# Reading a minibinder interface on UPF0235 protein FD134_1072

The target, the bacterial UPF0235 protein FD134_1072: MLTLHVQPGAKRSEVAGLHGDALKIRLAAPPIEGRANEALLRFIADCFLVPLRDVELKQGAQSRHKRVEVRGSAVAPESLLG

The starting design, an 81-residue minibinder: SNARLKAIFDEFRDVVSELAAHRQRGTLDDDVARDITRRAIDIHARFVEAFAASEKTRDALDSYEAVQNSFAYMMRVLANR

Computed backbone of the complex, before any changes:
Amino acid sequence: MLTLHVQPGAKRSEVAGLHGDALKIRLAAPPIEGRANEALLRFIADCFLVPLRDVELKQGAQSRHKRVEVRGSAVAPESLLG
Amino acid sequence: SNARLKAIFDEFRDVVSELAAHRQRGTLDDDVARDITRRAIDIHARFVEAFAASEKTRDALDSYEAVQNSFAYMMRVLANR
């Protein structure tokens, strides 16, 4: 289970460090809830090297603070921080 | 034994995390991709062999699912970059 702080409207999608205990995500998507959430799940799936179907938004559909489940990934989340 | 399986899983986790890190940093050039590909294929083959010989605990089954899922995706990423 990942805790994320998401900022839409970026030029490109990136993991931008930490925001408290959350991964800070800058997201290349318009700040339109459905569009941003869809883009987020695709970005997370790509980062964790899993198909989109294995990524699920569990909380925070209308919030910058989101919880996302990633199933079946061997990627260590801290490796994304550089 | 499952100690060997765990050790090979840790090798796999390291190589897949290296790929993820290189992609985030924009440093996945041809040489890095080739190196990761060779290592991932070797580690995956050894993991599958060790899994076949393992006691099928919940941890072993979870590790197998994670390795198979991430290996398939990373091979696609490496082939299509």

Helices 1 and 3 of the binder form the interface. Helix 1 lies along the target's A74, V75 and A76 and reaches its D46, L49, V15, L80 and G82. Helix 3 faces target loop residues L49 to P51, D54, G72 and A74. Every structure and effect described here is computed rather than measured.

Each mutant carries one edit to the binder and is compared with the parent sequence, the best design up to that point.

## S17Q

S17, on binder helix 1, hydrogen bonds to the backbone of target A76. With glutamine there, the mutant underperforms in silico. It has no reliable pose, so any reason is an inference: the longer side chain may not fit a spot so close to the target's main chain.

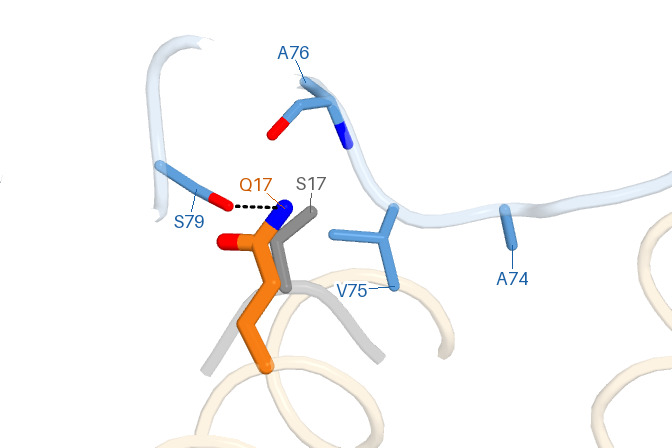
S17Q beside target A74, V75, A76 and S79, with the old side chain gray, the new one orange and target residues blue. The close-ups each come from a single predicted structure, whose polar contacts are dashed; the description keeps to bonds found in a majority of the models.

## Q24Y

Further along helix 1, Q24 rests against target V15 and L80. Tyrosine is disfavored by the calculation, which cannot place the binder with confidence. A rigid ring may be harder to accommodate here than a flexible amide.

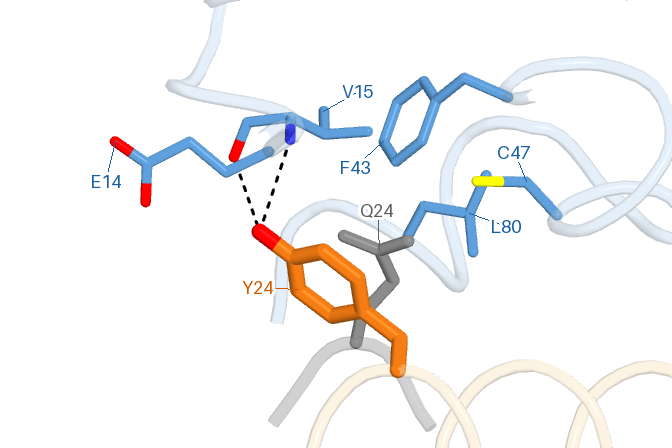
Q24Y with target E14, V15, F43, C47 and L80.

## Y73W

On binder helix 3, Y73 lies across target D46, L49, V50 and P51. Changing it to tryptophan weakens the modelled interaction. The pose becomes uncertain, perhaps because the indole is too broad for this surface.

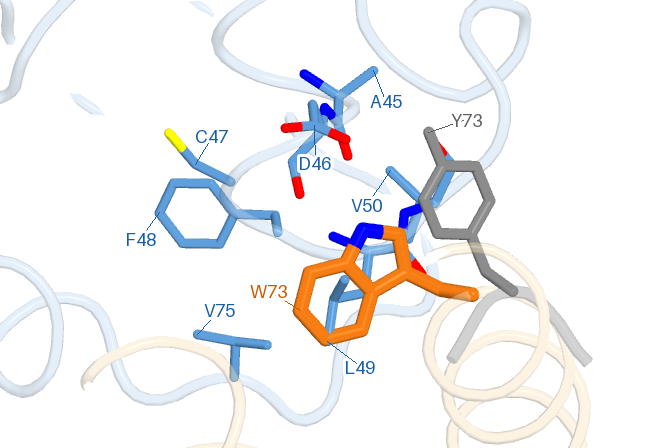
Y73W laid onto the parent's pose, with target A45 through V50 and V75.

## S17A

Alanine removes the hydroxyl that links binder S17 to the backbone of target A76. This mutant underperforms in silico and has no dependable pose. Bulk cannot be the problem with alanine, which suggests that the hydroxyl itself is useful.

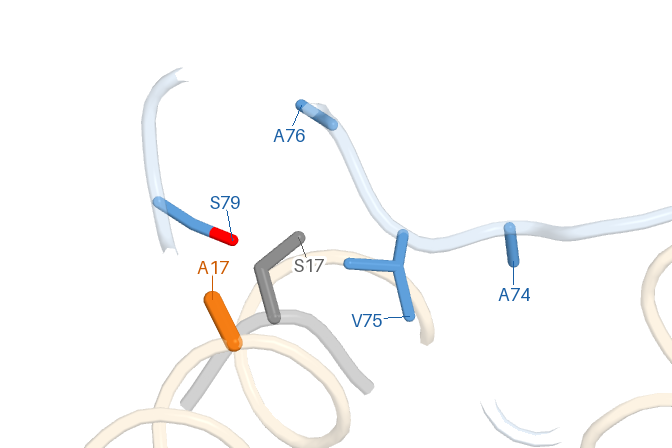
S17A near target A74, V75, A76 and S79.

## E65Q

E65, on binder helix 3, only grazes target G72. Swapping its acid for an amide leaves the modelled interaction about the same, and the edit is not kept. Q65 is just as peripheral. Binder N69 loses its hydrogen bond to target D54, apparently at little cost.

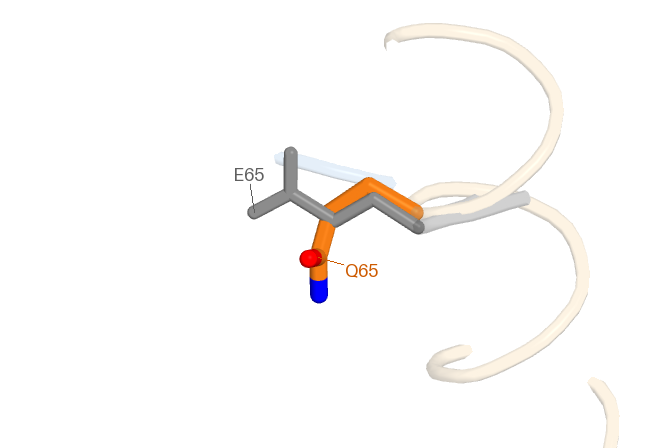
E65Q, with no target residue close enough to draw.

## Y73R

Arginine replaces the binder tyrosine that covers target D46, L49, V50 and P51. The mutant outperforms in silico and becomes the parent sequence. R73 packs against target L49 and V50, while the bond from binder N69 to target D54 disappears.

Having fewer contacts does not explain the gain. A flexible chain may follow the loop better than a ring, and a positive charge may suit a region flanked by target D46 and D54, although no salt bridge from R73 is seen.

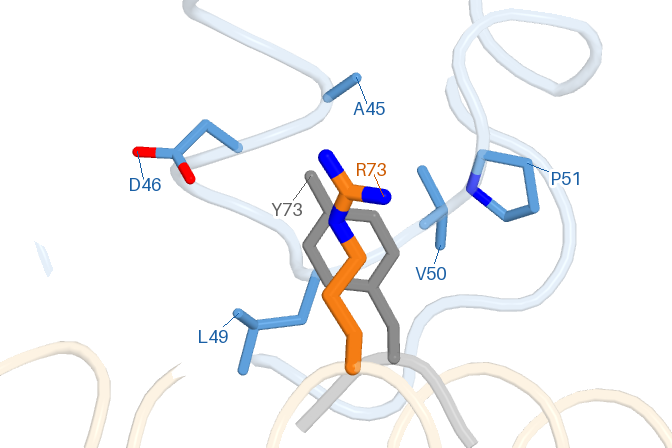
Y73R with target A45, D46, L49, V50 and P51.

## A21L

A21, on binder helix 1, sits at the limit of contact with target S79. The calculation is essentially indifferent to leucine here, so the parent keeps alanine. L21 reaches target L80 and G82, but binder R25 loses its contact with G82, and the two changes may cancel.

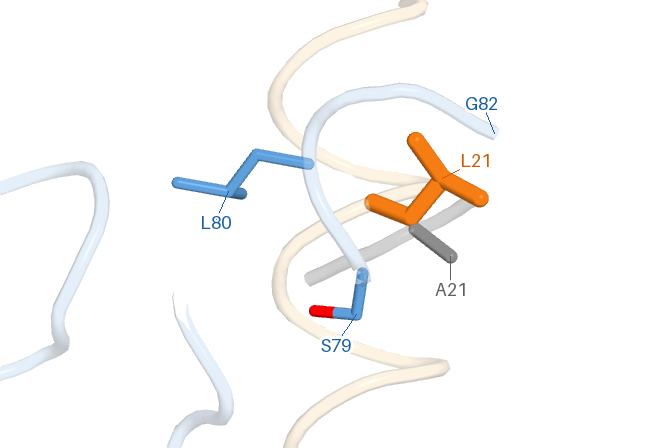
A21L next to target S79, L80 and G82.

## F12E

The ring of F12, on binder helix 1, leans on target A74. With glutamate in its place, the modelled interaction gets weaker. E12 makes no lasting target contact, binder V16 leaves target V75, and binder S70 loses its hydrogen bond to the backbone of target A74. Binder L19 and A20 pick up target L49, evidently without compensating. A carboxylate is probably a poor cover for an alanine methyl.

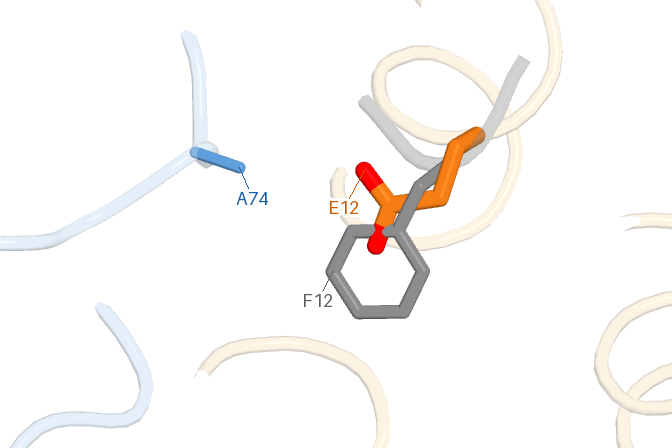
F12E and target A74.

## S17V

Valine puts a branched, nonpolar group where binder S17 bonds to the backbone of target A76. The calculation strongly disfavors it and finds no trustworthy pose. Valine lacks the hydroxyl, as alanine does, and adds bulk near the main chain, which could explain the larger penalty. All three replacements point toward a small polar residue.

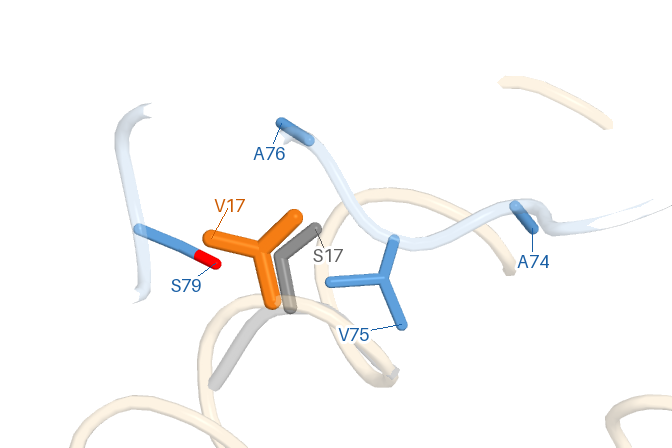
S17V laid onto the parent's pose, with target A74, V75, A76 and S79.

## R13F

In the current parent, R13 on helix 1 only brushes target A74 and A76. The phenylalanine mutant underperforms by a wide margin in silico, and its placement is unresolved. Such light contacts do not account for the drop; arginine's charge or flexibility may matter at this edge.

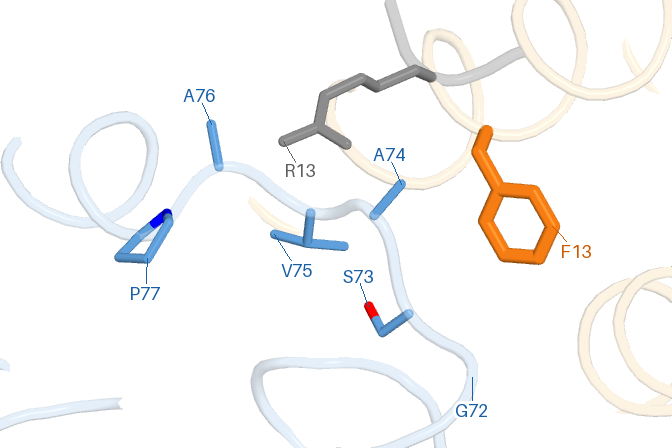
R13F alongside target G72 through P77.

## A20M

A20, on binder helix 1, touches target V75. Methionine makes the modelled interaction much stronger, and the edit joins Y73R in the parent sequence.

M20 extends to target C47, L49, V75, S79 and L80, apparently filling a largely hydrophobic hollow that alanine leaves open. Binder Q24 gains a hydrogen bond to the backbone of target V15. Binder S17 and R23 lose their bonds to the backbones of target A76 and D46, respectively, so the new packing seems to outweigh them.

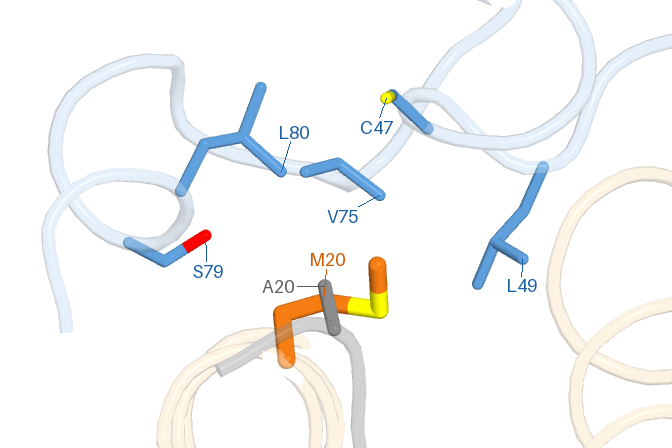
A20M among target C47, L49, V75, S79 and L80.

## R13G

Glycine strips away the side chain of binder R13, which still just skims target A74 and A76. The mutant is heavily disfavored by the calculation, with no convincing pose. Glycine can destabilize a helix, but phenylalanine also fares badly, so the shared loss of arginine may matter more than its contacts suggest.

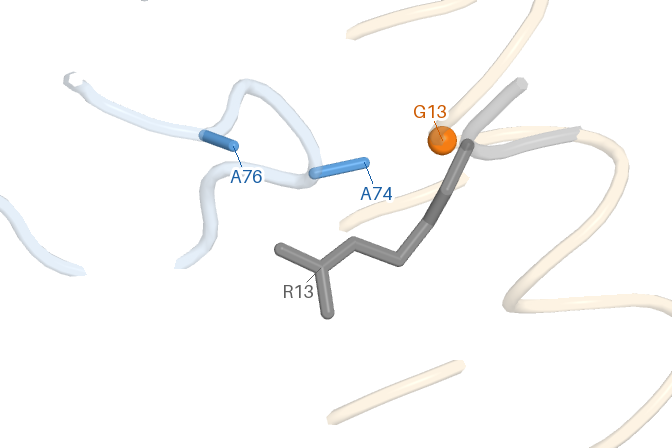
R13G with target A74 and A76.

## R73E

Binder R73 now lies against target L49, V50 and P51 and hydrogen bonds to the V50 backbone. Reversing its charge sharply weakens the modelled interaction. E73 still touches L49 and V50, but the backbone bond is gone, and binder M20 loses target V75, S79 and L80. The bond between binder N69 and target D54 returns without rescuing the mutant. Glutamate cannot donate a hydrogen bond as arginine does, and the target's nearby acids may repel it.

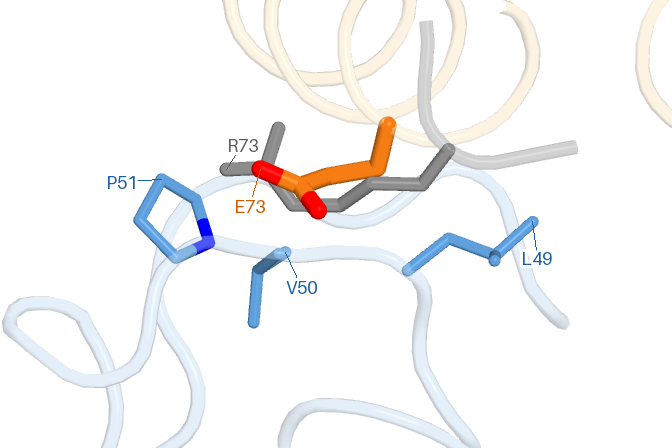
R73E against target L49, V50 and P51.

## A66I

A66, on binder helix 3, contacts target S73 and A74. Isoleucine is favored by the calculation and is carried into the parent sequence. I66 packs against target G72 and A74, where small residues plausibly leave room for a larger hydrophobe.

Binder S17 regains its bond to target A76, binder S70 bonds to the backbone of target L49, and binder E65 is no longer close to the like-charged target D54. Some of the gain may come from this resettling.

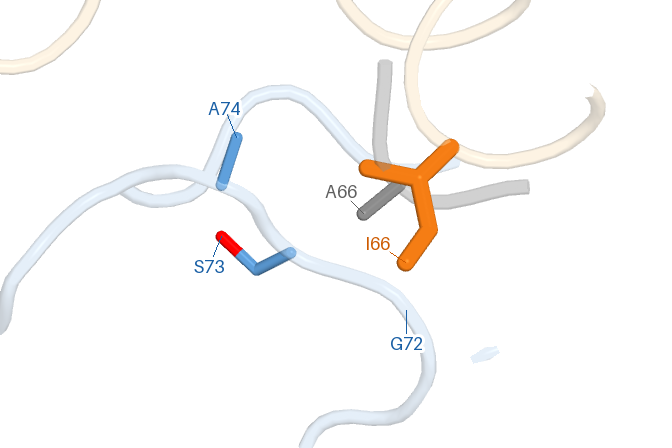
A66I beside target G72, S73 and A74.

## A21L again

In the present parent, binder A21 packs against target G82. This time the leucine mutant falls far behind in silico. L21 touches target S79 and G82, and binder R25 gains a bond to the G82 backbone, but binder S17 loses target A76 and binder Q24 loses target L81. With M20 and I66 in place, there may be less room for a leucine that was previously neutral.

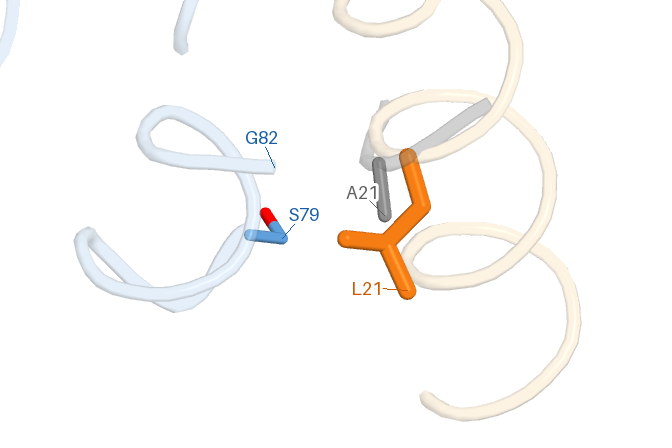
A21L with target S79 and G82.

## M20L

Binder M20 sits against target C47, L49 and V75. With leucine, the modelled interaction gets much weaker. L20 keeps L49 and V75 but misses C47, and the bond from binder S17 to target A76 is lost. Hydrophobicity alone seems insufficient: methionine's long, unbranched chain reaches a spot that neither leucine nor alanine does.

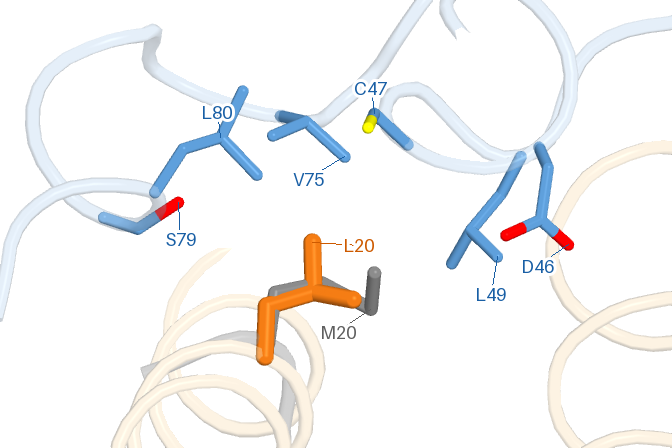
M20L surrounded by target D46, C47, L49, V75, S79 and L80.

## R23H

R23, on binder helix 1, forms a salt bridge with target D46. Histidine is strongly disfavored by the calculation. H23 has no consistent target contact, and neighboring binder Q24 loses its hold on target V15, L81 and G82. Shorter and mostly uncharged, histidine probably cannot anchor this end of the helix.

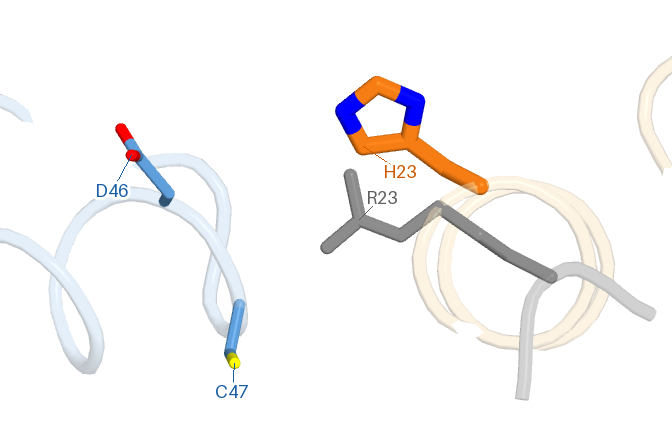
R23H near target D46 and C47.

## A52P

A52, on binder helix 2, has no regular contact with the target. The proline mutant underperforms in silico. P52 is also away from the interface, yet binder Q24, N69 and S70 lose contacts with target L81, P51 and L49, respectively. Proline may distort the scaffold that positions the binding helices.

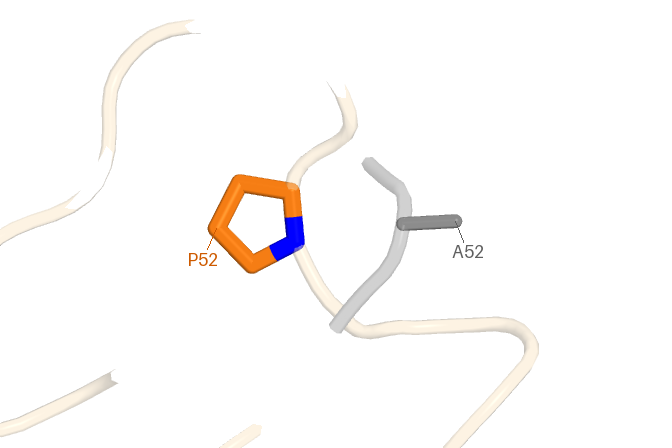
A52P, with the parent laid onto the mutant's pose and no target residue close enough to draw.

## The resulting design

The best design overall carries A20M/A66I/Y73R. It far outperforms the starting design in silico, and its predicted interface is confident.

Its sequence: SNARLKAIFDEFRDVVSELMAHRQRGTLDDDVARDITRRAIDIHARFVEAFAASEKTRDALDSYEIVQNSFARMMRVLANR

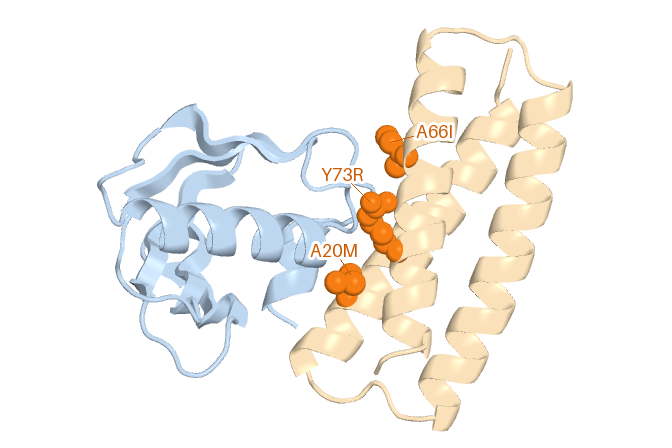
The whole final complex, with the target pale blue, the binder pale orange and the side chains that differ from the start as orange spheres.

## What this target wants from a binder

The predictions favor a long, unbranched hydrophobe at binder position 20, where methionine meets target C47, L49 and V75. Around target A74 they favor nonpolar cover, supplied by binder F12, V16 and I66.

The preferred polar residues are specific. Binder R23 pairs with target D46, and binder R73 lies along target L49 to P51 while bonding to the V50 backbone. Binder S17, Q24 and S70 also bond to the target's main chain, with a small hydroxyl preferred at 17 and a flexible amide over tyrosine at 24. Binder R13 is worth keeping despite its modest contacts.

In the binder, the calculations argue against glutamate at 12 or 73, tryptophan at 73, leucine at 20, histidine at 23 and proline at 52. They also favor keeping position 21 small once the surrounding interface is filled.